Mutational analysis of a minibinder against a bacterial glutaredoxin

This site on a bacterial glutaredoxin posed a mixed chemical problem: a binder had to cover aromatic and sulfur-containing side chains while accommodating polar loop backbone and nearby positive charges.

Target sequence: MSTTHEKIDQIVKGHPVVLFMKGTAQFPMCGFSGRAIQILKACGVDKPHTVNVLEDDEIRQGIKDYANWPTIPQLYVKGEFIGGSDIMMEMYQSGELQPLLAA

Starting 79-residue binder: SLAVEKKVQKLKKLVYKGGLSKEEVKEYMKIVFELMKEMADIFEKTESPKIKEKLRELIQILFGIEGILYATSEEYYDP

Here is the predicted structure of the unmutated complex.
């Protein structure tokens, strides 16, 4: 297990809601990352733990391998990978995302 | 009064004209990211709420531009 993998594992298990994204919650730097933050806000999650992958290329590459998911953003809830922007929108629209984040 | 605002508006005009080649899409997406980096740096350094709010408005324009470029050619997209 790589040092990057261990770091990612500690991050996703150390916080109830983790979003790996481009930019910050206050200043997203990709439309998909901006949408992910707005969905979390709409679900009542105002202060998720965010990781700006543009600041750390090892994390950016490592997170794709960690979840076996090729894109950013990536949402983790209670240590489990949920999905990216499209999955988050689908789950939000279906009403499945809100209780997952509240539980 | 922000120099970055003029650059964003210029890029918006170029992209919204339509008829972009694959080379232009790649070039303009690179410019989008460079402008986002410049704006992020200003955002972090400024103490002005007015400038921060202007930057949030400009980044939304860049998100729109990004969407048009992505729809034109997905080959440039670095997820």
């Amino acid at each position: 297990m790589s040092t990057t993998h261990e770091k990612i594992d500690q991050i996703v298990k150390g916080h109830p809601v983790v979003l790996f994204m481009k930019g910050t919650a206050q200043f997203p730097m990709c439309g998909f990352s901006g949408r992910a933050i707005q969905i979390l806000k709409a679900c009542g999650v105002d202060k998720p733990h965010t990781v700006n992958v543009l600041e750390d290329d090892e994390i950016r590459q490592g997170i794709k391998d960690y979840a076996n998911w090729p894109t950013i953003p990536q949402l983790y809830v209670k240590g489990e990978f949920i999905g990216g922007s499209d999955i988050m929108m689908e789950m939000y629209q279906s009403g499945e995302l809100q209780p997952l984040l509240a539980a | 009064s922000l120099a970055v605002e003029k650059k964003v508006q210029k890029l918006k005009k170029l992209v919204y004209k339509g008829g972009l080649s694959k080379e232009e899409v790649k070039e303009y997406m690179k410019i989008v990211f460079e402008l986002m980096k410049e704006m992020a740096d200003i955002f972090e350094k400024t103490e002005s709420p007015k400038i921060k709010e202007k930057l949030r408005e400009l980044i939304q324009i860049l998100f729109g531009i990004e969407g048009i470029l992505y729809a034109t050619s997905e080959e440039y997209y670095d997820p």

Initially, the binder's second and third helices lay against target residues Q26 to G31, and its tail reached target K22, F32, R60, T71 and I72. All structures and binding changes were computed by a predictive model rather than measured. Each mutant was built from, and compared with, the best design so far (the incumbent).

1. F43I and F63Y replaced a helix 2 ring touching target Q26 and F27 and a helix 3 ring spanning target P28 to G31. Incorporating them was predicted to reduce affinity sharply. No reliable complex emerged, and neither mutation could be blamed individually.

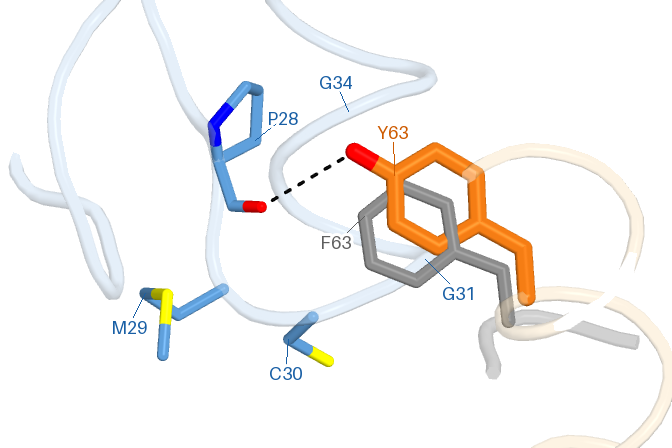
F63Y beside target P28 to G31 and G34, with the old side chain gray, the new one orange and target residues blue. Each close-up shows one of several predicted models, with close polar atoms joined by dashes; only those that persist from model to model count as bonds in the text.

2. F33A removed a helix 2 ring lying against target L54, while I59Q altered a helix 3 contact with target F27. Predicted affinity stood far above the incumbent's, and both mutations were kept. A33 made no lasting contact, whereas Q59 retained F27 and hydrogen-bonded to the target's P28 backbone. Pairing an amide with loop backbone plausibly helped, although F33A may have contributed.

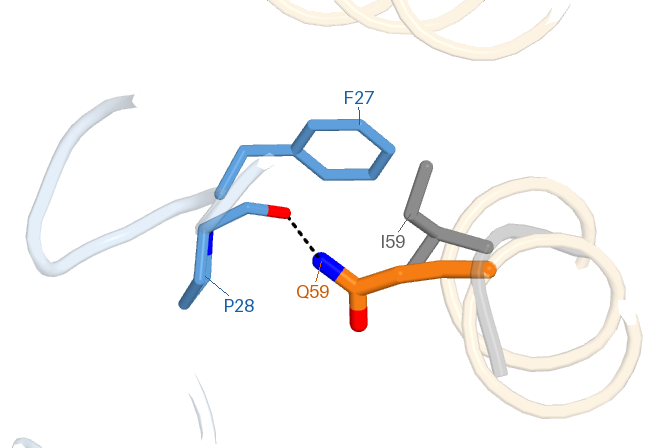
I59Q beside target F27 and P28.

3. A3E changed a helix 1 position outside the interface, and Q59L replaced the amide bonded to target P28. In simulations, this mutant bound far less favorably than the incumbent. E3 stayed clear of the target, and L59 touched F27 and P28 without hydrogen bonding, suggesting that nonpolar contact could not replace that bond.

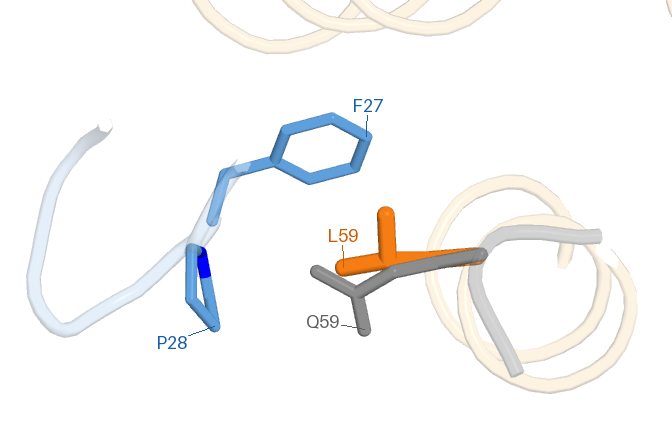
Q59L beside target F27 and P28.

4. Q59N and E66D shortened the helix 3 side chains bonded to the backbone of target P28 and G31, respectively. Following these mutations, the binder was expected to bind much less tightly. Its placement was uncertain, so insufficient reach remained only a possible explanation.

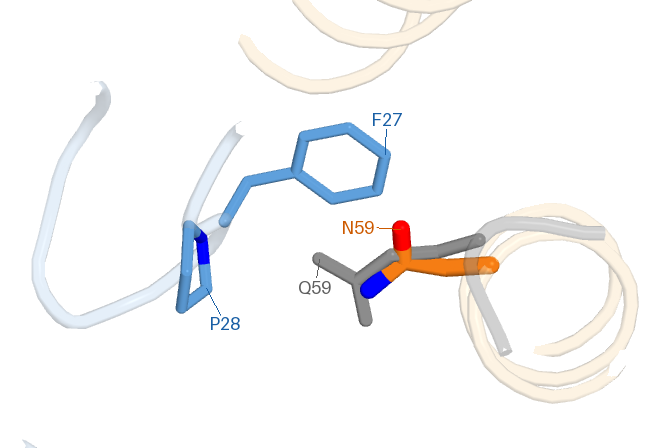
Q59N overlaid on the earlier pose, with target F27 and P28.

5. M39Y altered a helix 2 contact with target F27, and F63S removed the ring covering target P28, C30 and G31. The computed effect was a large drop in affinity. The model found no dependable arrangement; lost packing at position 63 or crowding at 39 could have been responsible.

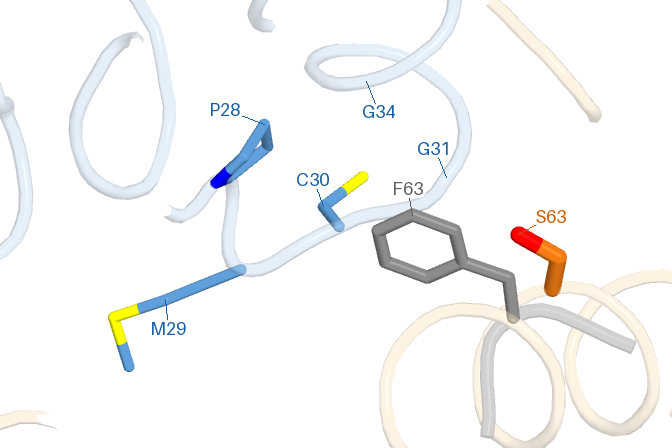
F63S overlaid on the earlier pose, with target P28 to G31 and G34.

6. K37R, F43L, Q59I and E66T changed residues that, respectively, grazed target M29, lay against Q26 and F27, bonded to P28 and bonded to G31. Incorporating all four was predicted to weaken binding greatly. The resulting geometry was unreliable, but isoleucine could not have supplied the side-chain hydrogen bond of binder Q59.

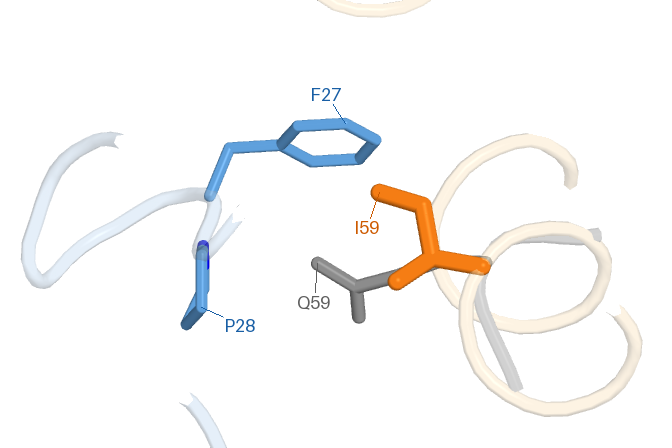
Q59I overlaid on the earlier pose, with target F27 and P28.

7. Y16F, M39L, R56Y and P79Q came together. Binder Y16 had no steady partner, M39 touched target F27, R56 bonded to the Q26 backbone, and P79 touched T71 while its backbone bonded to R60 and K64. Modelled affinity stood above the incumbent's, and all four were carried forward. Binder L39 kept its contact, Y56 kept the Q26 bond while adding packing against F27, and Q79 retained only R60. Binder D78 traded its salt bridge with target R60 for one with K22 and gained F32 packing and a backbone bond to I72. Fuller enclosure of F27 or the rearranged tail may have explained the gain.

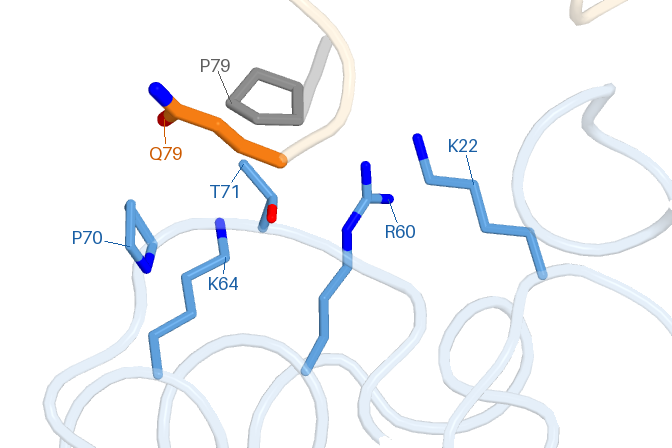
P79Q with target K22, R60, K64, P70 and T71.

8. M36Y, Q59N, Y70I and Q79Y altered contacts with target M29, F27 and P28, F32, and R60, respectively. The simulated complex was far less favorable than the incumbent's. Binder Y36 added target C30, N59 still bonded to P28, I70 kept F32, and Y79 reached K22 and F32. However, binder Y56 and D78 lost their bonds to the target's Q26 and I72 backbone, which perhaps outweighed the additions.

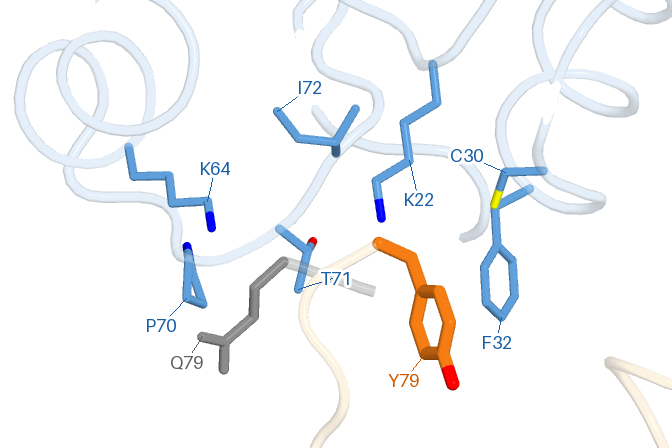
Q79Y with target residues including K22, F32 and I72.

9. M36L and Q79Y changed the partners of target M29 and R60, while S48D and I61E added acids outside the interface. Afterward, the binder was predicted to bind less tightly. Binder L36 still touched M29, and Y79 exchanged the R60 bond for packing against T71. These modest shifts did not identify a cause.

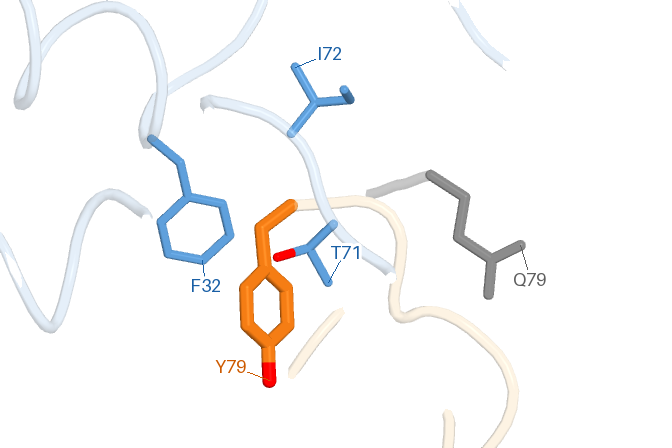
Q79Y with target F32, T71 and I72, the old binder overlaid on the new pose.

10. M36F and Y70V replaced side chains resting on target M29 and F32. Together they left computed affinity about unchanged and were not retained. Binder F36 extended to target C30 and V70 kept F32, while F63 lost P28, so small gains and losses may have cancelled.

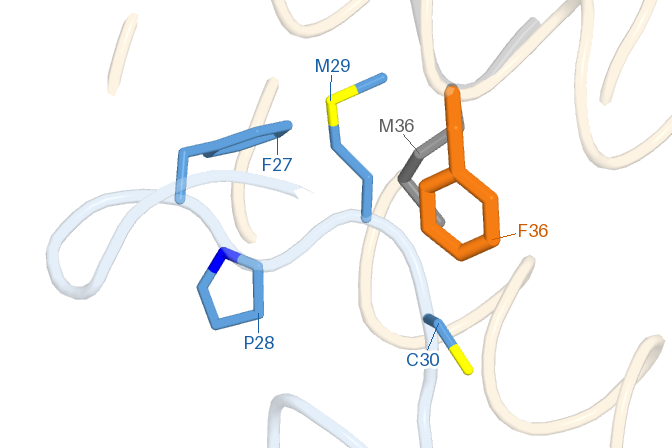
M36F beside target F27 to C30.

11. F43Y added a hydroxyl to the ring against target Q26 and F27, and E66H replaced the acid touching target C30 and bonded to G31. Incorporating the pair was predicted to reduce affinity steeply. Binder Y43 kept its partners, but H66 touched only target F32, and D78 released F32 and I72. The lost hydrogen bonds were a likely cause, though the hydroxyl could not be excluded.

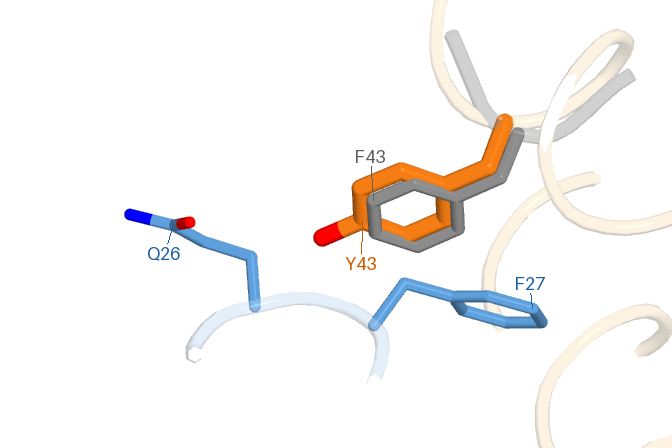
F43Y beside target Q26 and F27.

12. M29F changed the binder's own M29, which lacked steady contact, and M36F changed the residue against the target's M29. Predicted affinity stood roughly level with that of the incumbent, which remained. Binder F36 again added target C30, possibly offset by F63 losing P28 and D78 losing I72.

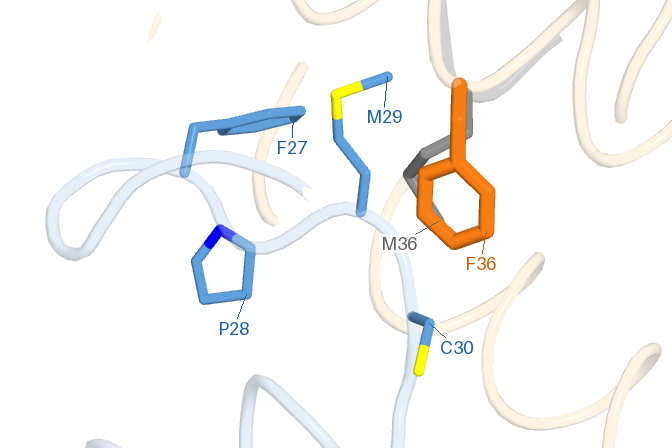
M36F with target F27, P28, M29 and C30.

13. K30R altered a noncontacting helix 2 residue, and Y70V removed the ring against target F32. In simulations, the mutant bound about as favorably as the incumbent and was set aside. V70 only brushed F32, suggesting that a large side chain was dispensable there.

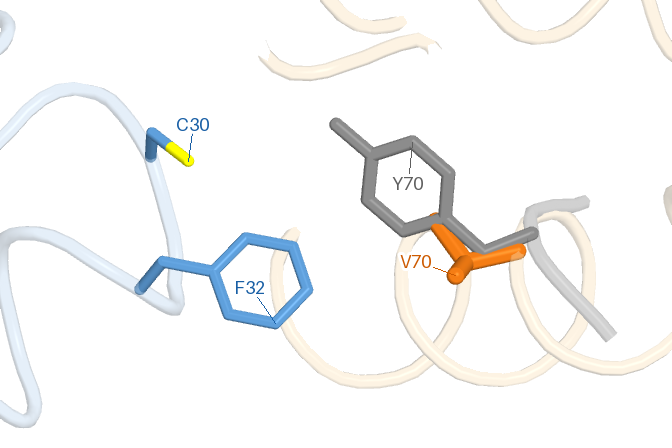
Y70V beside target C30 and F32.

14. F43L replaced the ring against target Q26 and F27, and E66K reversed the charge beside target C30 and G31. Following these mutations, much weaker binding was predicted. No trustworthy complex was obtained, but lysine cannot accept a backbone hydrogen bond as glutamate can, and leucine may have covered F27 less well.

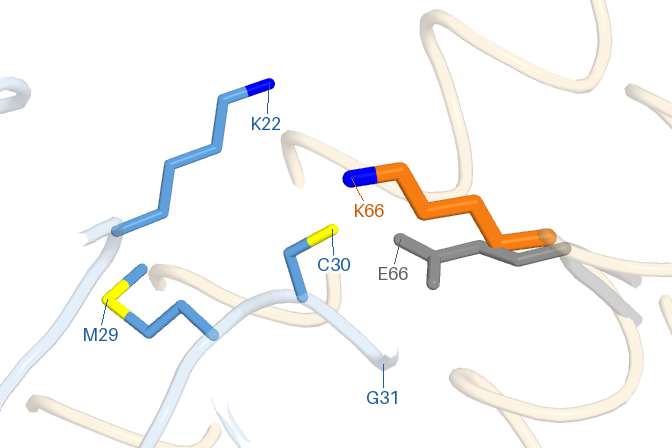
E66K overlaid on the earlier pose, with target K22 and M29 to G31.

15. L39M and L55V changed two contacts with target F27, F63I replaced the ring over P28, C30 and G31, and Q79M altered the terminus bonded to R60. The modelled effect was a severe loss of affinity. The binder could not be placed reliably; smaller, β-branched residues in helix 3 may have loosened its packing.

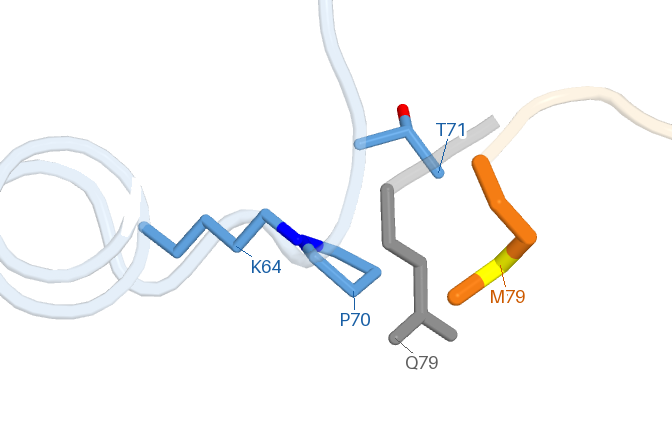
Q79M with target K64, P70 and T71.

16. L55I reshaped a contact with target F27, and F63L replaced the ring over target P28, C30 and G31. Incorporating both was predicted to lower affinity greatly. Binder I55 kept F27, but L63 reached only C30, and D78 lost its I72 bond. Leucine probably covered this stretch less well than a flat ring.

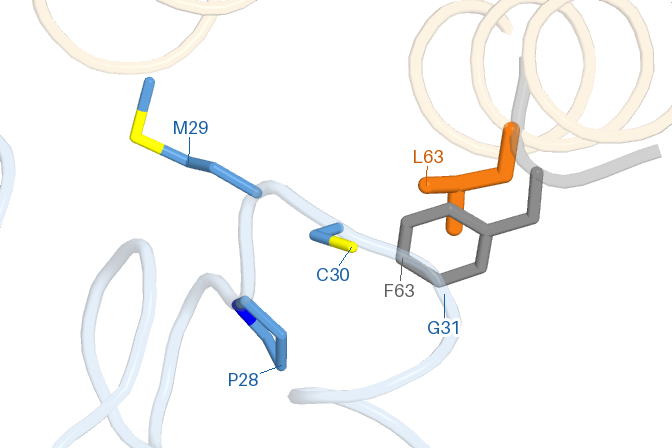
F63L beside target P28 to G31.

17. E66D shortened the acid at target C30 and G31, and Y76K replaced a tail ring touching target T71. Computed affinity stood below the incumbent's. Neither new residue held a contact, and binder D78 left target F32 and I72 while gaining salt bridges to R60 and K64. The extra charge pairs apparently did not repay the losses.

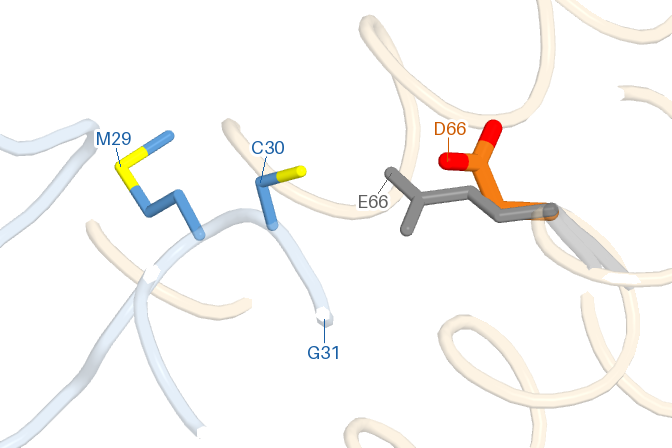
E66D beside target M29, C30 and G31.

18. Q9E, K12R and E34D lay outside the interface, while Q79Y changed the terminus bonded to target R60. The simulated mutant bound about as favorably as the incumbent and was not adopted. Y79 touched target T71 and bonded through its backbone to K22, suggesting that the terminus could exchange partners at little cost.

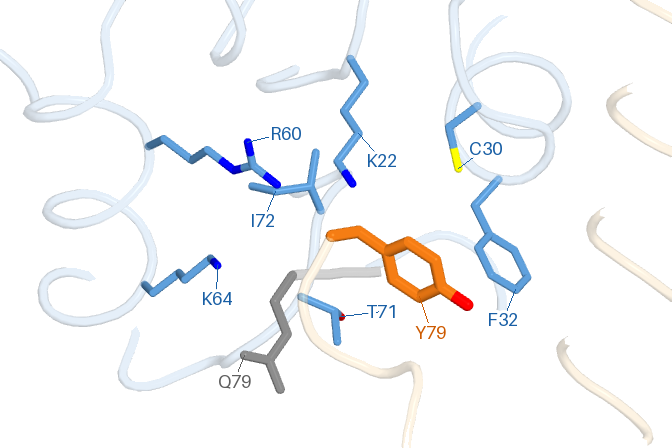
Q79Y with target residues including K22, R60 and T71.

19. M36F replaced the side chain on target M29, and E74P changed a loop residue without steady contact. Following these mutations, the binder was predicted to bind more tightly, and both were kept. Binder F36 added target C30, Y77 gained F32 packing and a K22 hydrogen bond, and D78 exchanged its K22 salt bridge for a backbone bond. Because earlier mutants carrying M36F had brought no gain, P74 may have helped by restraining the tail, although it stayed off the target.

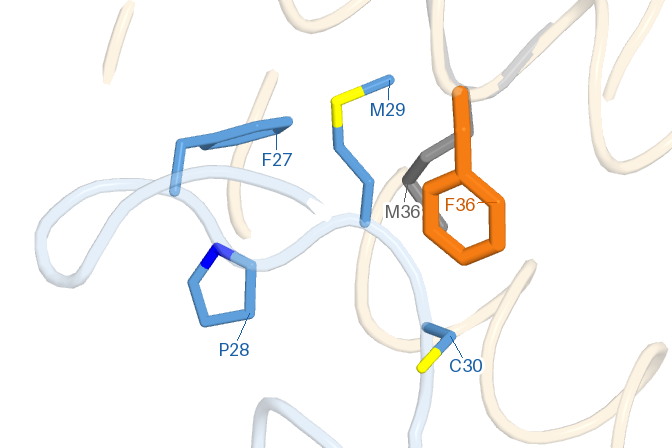
M36F alongside target F27 to C30.

This last mutant was the best overall, with predicted binding far stronger than at the start.

Final sequence: SLAVEKKVQKLKKLVFKGGLSKEEVKEYMKIVAELFKELADIFEKTESPKIKEKLYELQQILFGIEGILYATSPEYYDQ

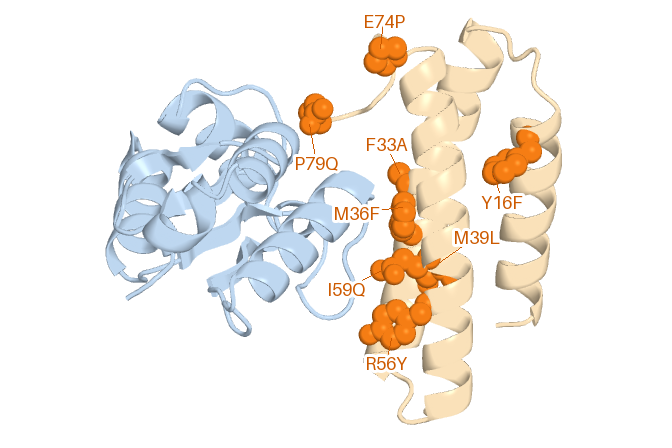
The final complex, with the target pale blue, the binder pale orange and side chains differing from the start as orange spheres.

Overall, the predictions favored a hydrophobic enclosure for target F27, formed by binder L39, A40, F43, L55 and Y56, together with hydrogen bonds to the target backbone, from Y56 to Q26, Q59 to P28 and E66 to G31. They favored the long polar side chains of glutamine at 59 and glutamate at 66, and phenylalanine at both 43 and 63, the latter covering target C30 and G31. Every mutant replacing one of these four fared worse, although always alongside other mutations. Binder positions 36, 70 and 79 were more tolerant, and the preferred tail carried P74 and presented Y77, D78 and Q79 to target K22, F32, R60, T71 and I72. The predictions argued against shortened or nonpolar residues at 59, shortened or basic residues at 66, and removing or hydroxylating the rings at 43 and 63.